# Fitting a nanobody to a loop and a helix of 3-deoxy-manno-octulosonate cytidylyltransferase

A surface that mixes exposed backbone, nonpolar patches and charges of both signs poses an awkward chemical problem: a binder must cover the greasy parts without burying polar groups unpartnered. This site on 3-deoxy-manno-octulosonate cytidylyltransferase from Pseudomonadota was such a surface, and the binder was a 119-residue nanobody. Nothing was measured in the laboratory; structures and outcomes alike came from computational prediction.

Target sequence: MSFSYHIVIPARFDSQRLPGKPLLDIAGKPLIQRVYECAQQSDADSITVATDNQEIFDRVEAFRGVVYMTRKDHLSGTDRVAEATQLLGLAEDALVLNLQGDEPLISPVLINQVAQALVNAPDVMISSACCPIESLAEYQDPNVVKVVRNQRRLAAYFSRAPIPWIRDEGSSDRSGMRWSDAYRHLGIYAYRVGYLTRFCELPPAPTELTEKLEQLRALWYGDAIMVCDAKEIPGPGVDTAQDLRRVVEYFESLPAQIDKND

Starting nanobody: EVQLQESGGGLVQAGGSLRLSCAASGRTLSIFLMGWFRQAPGKEREFVAEILVRLGGTYYADSVKGRFTISRDNAKNTVYLQMNSLKPEDTAVYYCAAARASSWEYAYWGQGTQVTVSS

This is the structural model for those sequences.
Amino acid sequence: MSFSYHIVIPARFDSQRLPGKPLLDIAGKPLIQRVYECAQQSDADSITVATDNQEIFDRVEAFRGVVYMTRKDHLSGTDRVAEATQLLGLAEDALVLNLQGDEPLISPVLINQVAQALVNAPDVMISSACCPIESLAEYQDPNVVKVVRNQRRLAAYFSRAPIPWIRDEGSSDRSGMRWSDAYRHLGIYAYRVGYLTRFCELPPAPTELTEKLEQLRALWYGDAIMVCDAKEIPGPGVDTAQDLRRVVEYFESLPAQIDKND
Amino acid sequence: EVQLQESGGGLVQAGGSLRLSCAASGRTLSIFLMGWFRQAPGKEREFVAEILVRLGGTYYADSVKGRFTISRDNAKNTVYLQMNSLKPEDTAVYYCAAARASSWEYAYWGQGTQVTVSS
Repeated sequence: MSFSYHIVIPARFDSQRLPGKPLLDIAGKPLIQRVYECAQQSDADSITVATDNQEIFDRVEAFRGVVYMTRKDHLSGTDRVAEATQLLGLAEDALVLNLQGDEPLISPVLINQVAQALVNAPDVMISSACCPIESLAEYQDPNVVKVVRNQRRLAAYFSRAPIPWIRDEGSSDRSGMRWSDAYRHLGIYAYRVGYLTRFCELPPAPTELTEKLEQLRALWYGDAIMVCDAKEIPGPGVDTAQDLRRVVEYFESLPAQIDKND
Repeated sequence: EVQLQESGGGLVQAGGSLRLSCAASGRTLSIFLMGWFRQAPGKEREFVAEILVRLGGTYYADSVKGRFTISRDNAKNTVYLQMNSLKPEDTAVYYCAAARASSWEYAYWGQGTQVTVSS
């Protein structure tokens, strides 16, 4: 809590499954506002939306959020965050957390934790988080990213494959199964600003392209990623119309609250 | 691993009521969504009701709105389906389901409990 970090929320208009996703209504507020207000519950020194779209820009200004226009031709949200750090004039040794614009149920505790993990590891350029794998099905699911870490909790590898491989299986469904030593990666990252700029200039790595996992670029070039054990597991993100309905129900079920003017 | 066990099914006359229970065990702390589905003979499994755990937000299929109520007892890690004004069309095997941690995807399923509504 005695350290400084900055949140950047990349938000672009185009989404194949939910057109205009950042602007979709969630119980009276747009999705991007829900994410922004969740970030406001963290200990971050600043929160900034980075977007390529004027309508998103205007909506963030309307709820008094901080927003910057960024280039339309970015290939990733990470590139957009890197541009935003330059527009904000952040020093190379400043810490930035990339908060996805479609995660209105992210944990402010987890946000602070990921930032703290980077502060506590001065030789590390990226931090992230993981949680235990809960089932054999999860361990085997290629849409679930697994991470193996060394004793310092630095990532050894991330993969869609089931890692670490369980050699001594009897029944993988029994209590104490070795898949329970596997960890699910949570896609939240903090960076040192100077490193993030260099990261975005590095060519994509072969393993990154094969796995479709951007963080493997760092490992390919010999850079360390700290992966902490999440203290709070985030709620799910919004990717489909059904996800949106469920998130709307979540916010509609909260106790009535009065928004303050500021 | 999350394990789900349904109970409370049985035979009831049309207009009657039943209460189904689903006890969850295992690693349940990260589950945001639980629900009930049903499958009549020769038909596909269909959604009945779901509850956002911890906050109690609920959602129902149109065919059961106003007649069925889903609820949760957090102390017992149990989800209930109160079924009132039952119709013969409600006859099915009822399945409890839970979403994967940090996901909206239903990934854990109980073995099912039979509900039969006689006319």

Numbering runs sequentially along each chain, not by an antibody scheme. The site included a target loop from Ala230 to Pro236, a helix bearing Arg246, Glu249 and Tyr250, and a polar patch around Glu134, Glu138 and Arg184. Each variant was made from the current lead, initially the starting nanobody, and compared with it.

## A101S

The binder's Ala101, in CDR3, hydrogen-bonded through its backbone to the target's Arg184. The A101S mutant was predicted to bind less avidly than the current lead and was dropped. It had no reliable pose, so the cost of the added hydroxyl could not be traced to a contact.

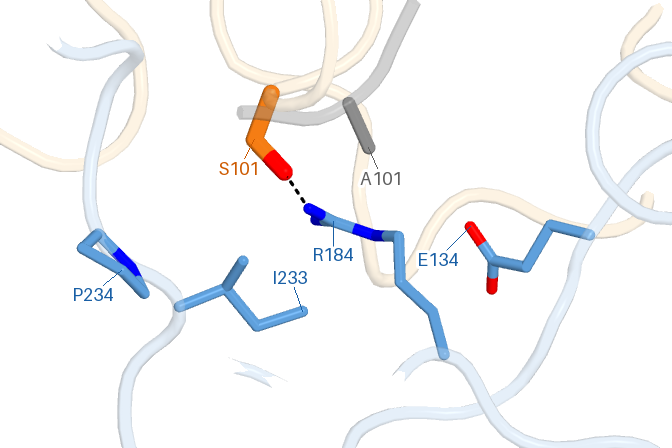
A101S beside target Glu134, Arg184, Ile233 and Pro234, with the old side chain gray, the new one orange and the target's residues blue. These views use one predicted model apiece and draw its polar contacts as dashes; only those that persist from model to model count as bonds in the text.

## S30V

Ser30, in the binder's CDR1, rested against the target's Ile233. As a result of S30V, predicted affinity decreased. Valine might seem a natural neighbor for isoleucine, but no convincing complex emerged to explain the loss, and serine stayed.

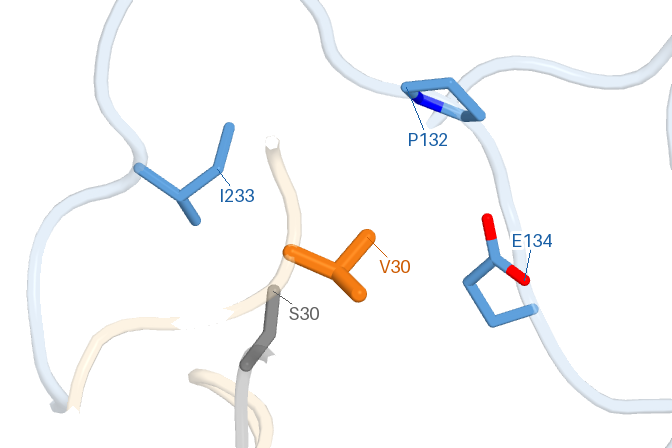
S30V with target Pro132, Glu134 and Ile233.

## W104Y

Trp104, in CDR3, lay against the target's Leu105, Pro236, Asp243, Arg246 and Val247. It also hydrogen-bonded to the backbone of target Gly237 and, through its own backbone, to Arg246. For the W104Y variant, predicted binding improved, and it became the current lead.

Tyrosine touched target Pro236, Arg246 and Tyr250, and the nanobody shifted. Binder Glu50 gained packing and a hydrogen bond with target Tyr250, while binder Arg54 formed a salt bridge with target Glu232. Binder Ser30, Leu33 and Leu55 lost their respective contacts with target Ile233, Arg246 and Tyr250. The smaller ring probably allowed a seating that suited CDR2 better.

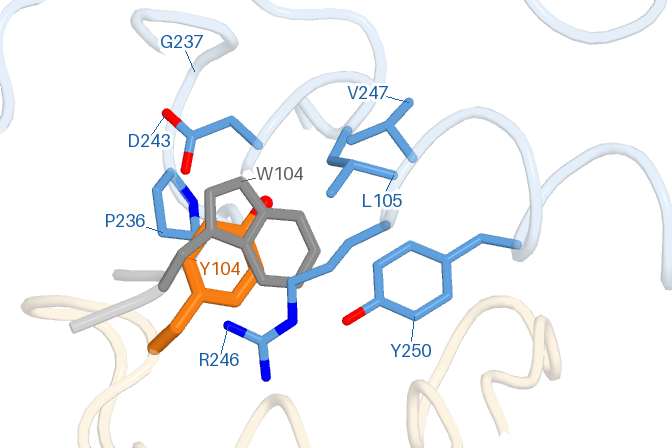
W104Y among target Leu105, Pro236, Gly237, Asp243, Arg246, Val247 and Tyr250.

## L29F, R100G and A101S

In the current lead, Leu29 of CDR1 grazed the target's Lys231 and Ile233. In CDR3, Arg100 hydrogen-bonded to target Ser135, and Ala101 leaned on target Ile233. Together, L29F, R100G and A101S brought a large gain in predicted binding, and all three were carried forward.

Phe29 settled against target Lys231, and Gly100 only brushed target Glu134 and Ile233. Ser101 hydrogen-bonded to target Glu138 and the backbone of Pro132, while its own backbone bonded to Arg184. Glycine may have freed the loop to place the serine, but no single substitution could be credited. A101S alone had hurt the starting design, so its effect apparently depended on its surroundings.

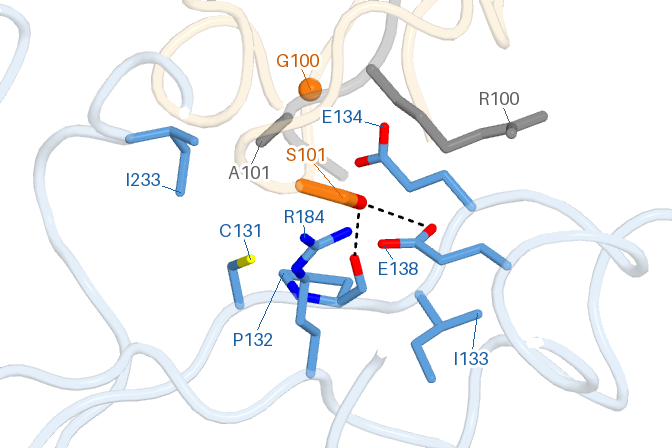
A101S and R100G near target Pro132, Glu134, Glu138, Arg184 and Ile233.

## Y104W

Y104W restored tryptophan where the binder's Tyr104 contacted target Pro236, Arg246 and Tyr250. This variant was expected to bind far less tightly than the current lead and had no dependable pose. Tyrosine had now prevailed in two backgrounds, perhaps because the bulkier indole did not fit the shifted arrangement.

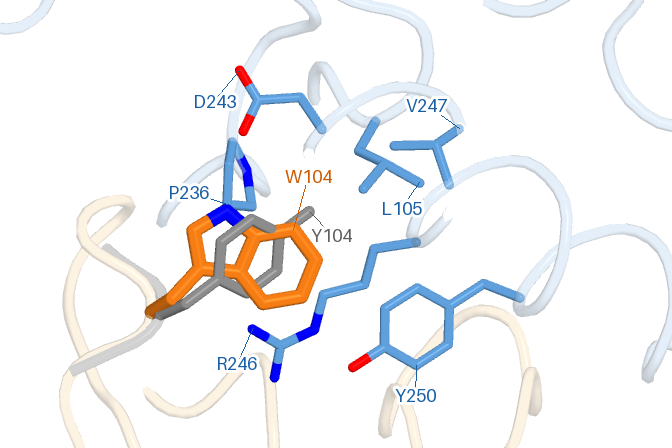
Y104W with target Leu105, Pro236, Arg246 and Tyr250.

## L52F

Leu52, in the binder's CDR2, touched both Leu105 and Tyr250 of the target. In the prediction, L52F greatly hindered binding, so leucine was kept.

Phenylalanine held on to Tyr250 but lost Leu105, and the pose moved. Binder Glu50 left target Tyr250, and the salt bridge from binder Arg54 to target Glu232 broke. New contacts from binder Glu1 to target Ser135 and Trp179, and from binder Arg27 to the backbone of target Ile133, did not compensate. The rigid ring likely pushed CDR2 out of place.

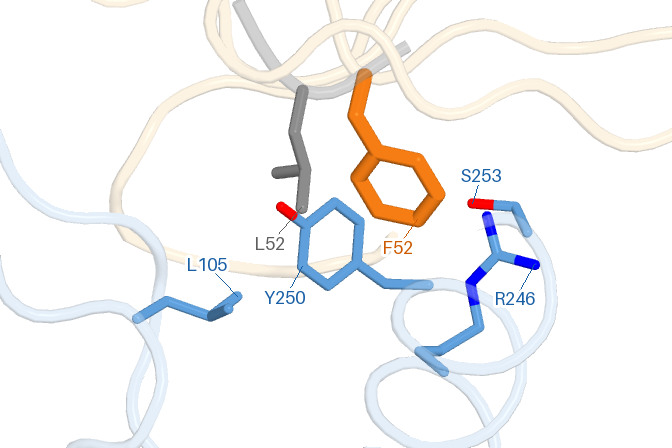
L52F with target Leu105, Arg246, Tyr250 and Ser253.

## S102I

The binder's Ser102, in CDR3, sat against target Pro234 and hydrogen-bonded to its backbone. The S102I mutant was predicted to bind less avidly than the current lead and was set aside.

Isoleucine contacted target Arg184, Pro234 and Gly235, but the hydrogen bond disappeared, as did the backbone bond from binder Ser101 to Arg184. Extra nonpolar contact seemed a poor trade for those polar links.

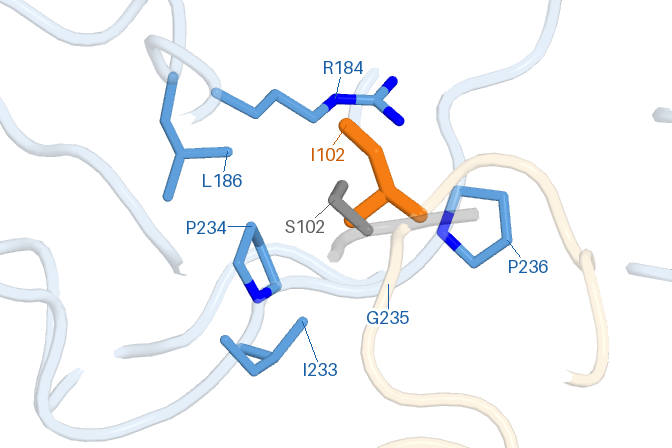
S102I beside target Arg184, Pro234 and Gly235.

## R54V

Arg54, in CDR2, lay along the target's Glu232 and formed a salt bridge with it. With R54V, predicted affinity fell sharply, and no trustworthy pose remained. Valine is short and uncharged, so the lost ion pair was a plausible cause. Arginine was retained.

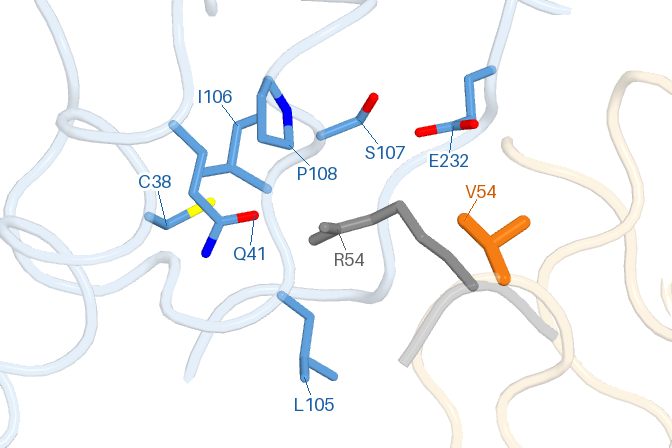
R54V, laid onto the earlier design's pose, near target Leu105, Ile106, Pro108 and Glu232.

## E50W

The binder's Glu50, also in CDR2, paired with the charge of target Arg246 and both touched and hydrogen-bonded to target Tyr250. For the E50W variant, modelled binding deteriorated greatly, and it was discarded. Its placement was uncertain, but tryptophan presumably removed the charge pairing while crowding the helix.

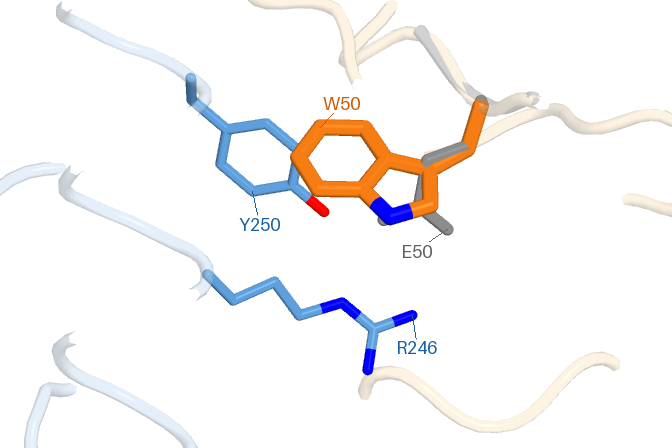
E50W, laid onto the earlier design's pose, with target Arg246 and Tyr250.

## R54W

R54W put a broad aromatic side chain in place of binder Arg54, the salt-bridge partner of target Glu232. The consequence for complex formation was a large predicted loss. No credible pose was found, though the result suggested that bulk could not replace the positive charge.

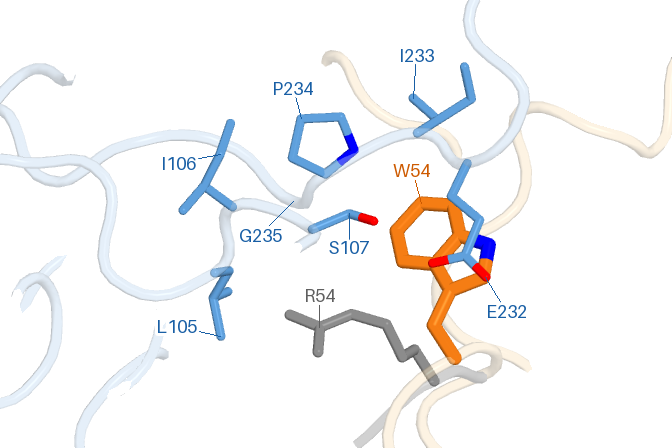
R54W near target Leu105, Ile106, Glu232 and Pro234.

## F29V

Phe29, in the binder's CDR1, rested on the target's Lys231. Taken alone, F29V was predicted to loosen binding and was not adopted. Valine made only glancing contact with target Lys231 and Ile233, and was probably too short to cover the lysine's hydrocarbon stem.

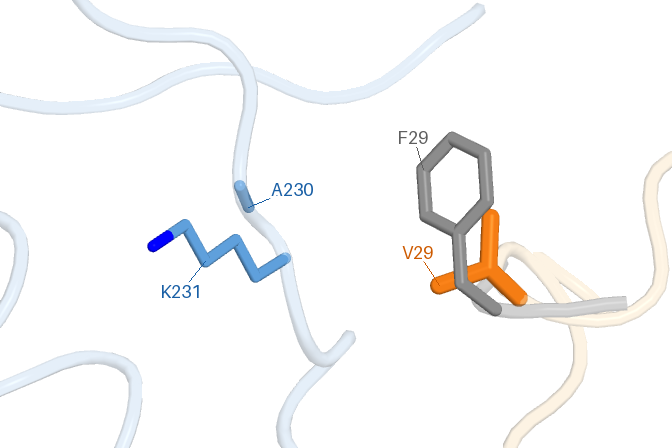
F29V beside target Ala230 and Lys231.

## F29W

F29W enlarged the same binder ring that lay against target Lys231. This substitution hindered predicted binding, and phenylalanine stayed. Tryptophan lost Lys231 and merely skimmed target Ala230 and Ile233. With both a smaller and a larger residue faring worse, shape seemed to matter more than hydrophobic area.

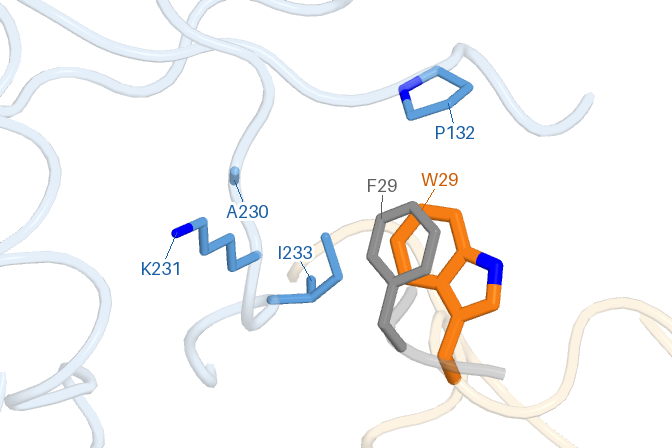
F29W with target Pro132, Ala230, Lys231 and Ile233.

## R54Y

R54Y offered a ring and a hydroxyl where the binder's Arg54 paired with target Glu232. The mutant was expected to bind far less avidly than the current lead, and it could not be placed with confidence. Three neutral replacements of different shapes had now cost heavily, which pointed to arginine's charge and reach.

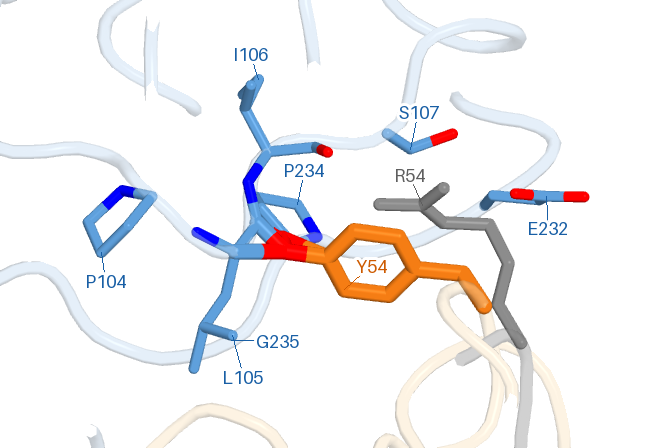
R54Y near target Leu105, Ile106, Glu232 and Pro234.

## S101F

The binder's Ser101 hydrogen-bonded to target Glu138 and the backbone of Pro132, with a further bond from its own backbone to Arg184. As a result of S101F, computed affinity dropped steeply, and serine was kept.

The ring touched target Cys131, Arg184, Leu186, Ile233 and Pro234, but those hydrogen bonds were gone, and binder Phe32 lost contact with target Gly235. There was room for a ring, yet filling it apparently did not repay the polar losses.

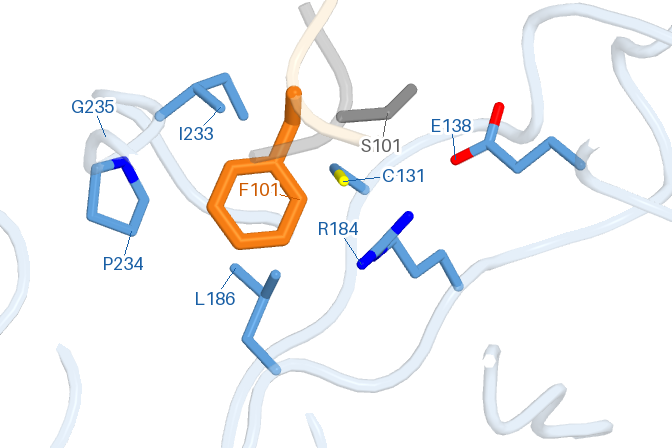
S101F among target Cys131, Glu138, Arg184, Leu186, Ile233 and Pro234.

## F32N, L52F and Y106F

Phe32 of CDR1 covered the target loop from Ile233 to Pro236, Leu52 touched target Leu105 and Tyr250, and Tyr106 of CDR3 had no consistent target contact. With F32N, L52F and Y106F combined, predicted binding deteriorated greatly, and none was kept.

No reliable complex was obtained. Asparagine would be poor cover for a proline-rich loop, but L52F had been very damaging alone, so the other two substitutions could not be judged.

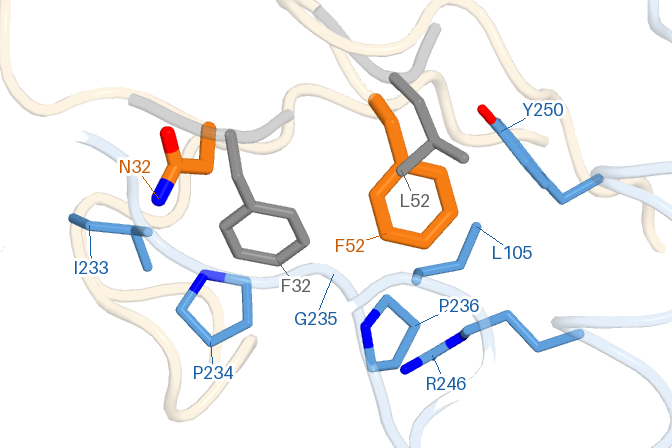
F32N and L52F with target Leu105, Ile233, Pro234, Gly235, Pro236 and Tyr250.

## S101Y

S101Y placed a hydroxyl-bearing ring where binder Ser101 bonded to target Pro132, Glu138 and Arg184. The consequence was a loss of predicted affinity, and the current lead stood.

Tyrosine contacted target Arg184, Leu186 and Ile233 through Gly235, and binder Tyr104 gained contact with target Asp243. Like phenylalanine, it reproduced none of serine's hydrogen bonds, probably because its hydroxyl sat too far from the main chain. The contacts did not clearly explain its milder penalty.

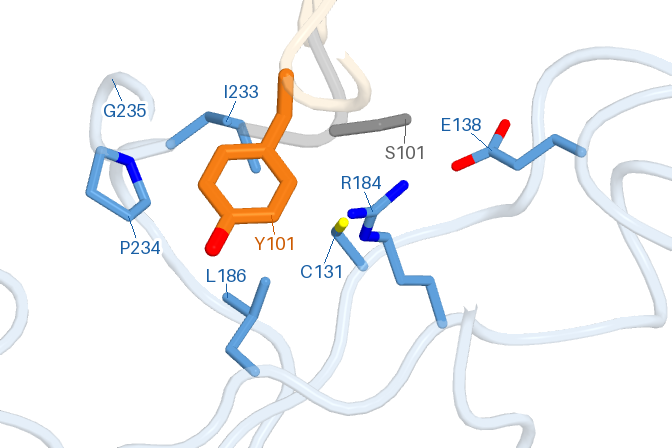
S101Y among target Glu138, Arg184, Leu186, Ile233, Pro234 and Gly235.

## Y59R

Tyr59, in the binder's CDR2, lay against target Glu249 and Tyr250. The Y59R variant was predicted to bind more tightly than the current lead and replaced it.

Arginine preserved both contacts, added a salt bridge to Glu249 and also touched target Arg246. The new ion pair seemed to outweigh the nearby like charge, which binder Glu50 may have helped to offset.

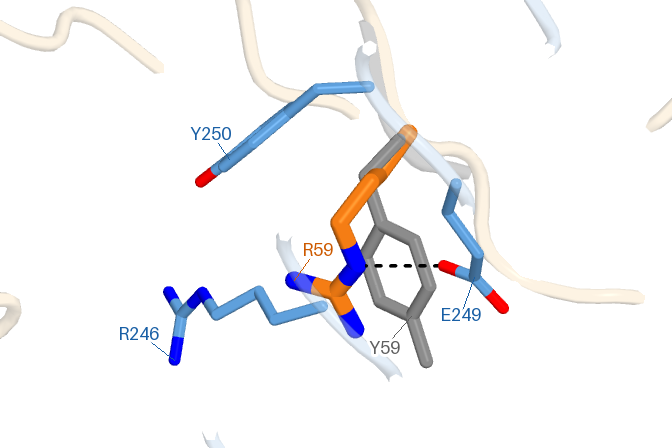
Y59R with target Arg246, Glu249 and Tyr250.

## What this target wanted from a binder

The best design carried L29F, Y59R, R100G, A101S and W104Y. It had a confidently modelled interface and was predicted to bind far better than the starting nanobody.

Final nanobody: EVQLQESGGGLVQAGGSLRLSCAASGRTFSIFLMGWFRQAPGKEREFVAEILVRLGGTRYADSVKGRFTISRDNAKNTVYLQMNSLKPEDTAVYYCAAAGSSSYEYAYWGQGTQVTVSS

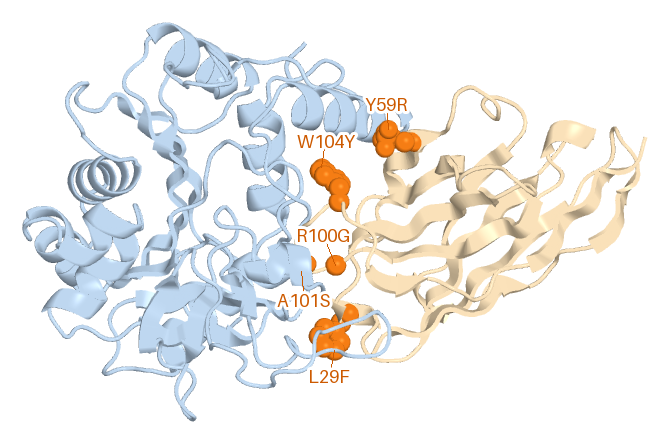
The whole final complex, with the target pale blue, the binder pale orange and side chains that differ from the start as orange spheres.

The predictions favored complementary charges in CDR2: binder Glu50 opposite target Arg246, Arg54 opposite Glu232, and Arg59 opposite Glu249. Around target Tyr250, they favored moderate bulk, with leucine at binder position 52 and tyrosine at 104. Binder Phe32 covered the target's Ile233 to Pro236, although it was never tested alone. Phenylalanine was preferred to valine or tryptophan at binder position 29, despite having no steady contact in the final model.

In CDR3, the predictions favored small hydrogen-bonding residues. Beside Gly100, binder Ser101 finally bonded to target Glu134, Glu138 and Arg184, while Ser102 engaged the backbone of target Pro234 and Gly235. They disfavored neutral replacements for binder Glu50 or Arg54, larger rings at 52 or 104, and bulky residues at 101 or 102, even where these touched more of the target.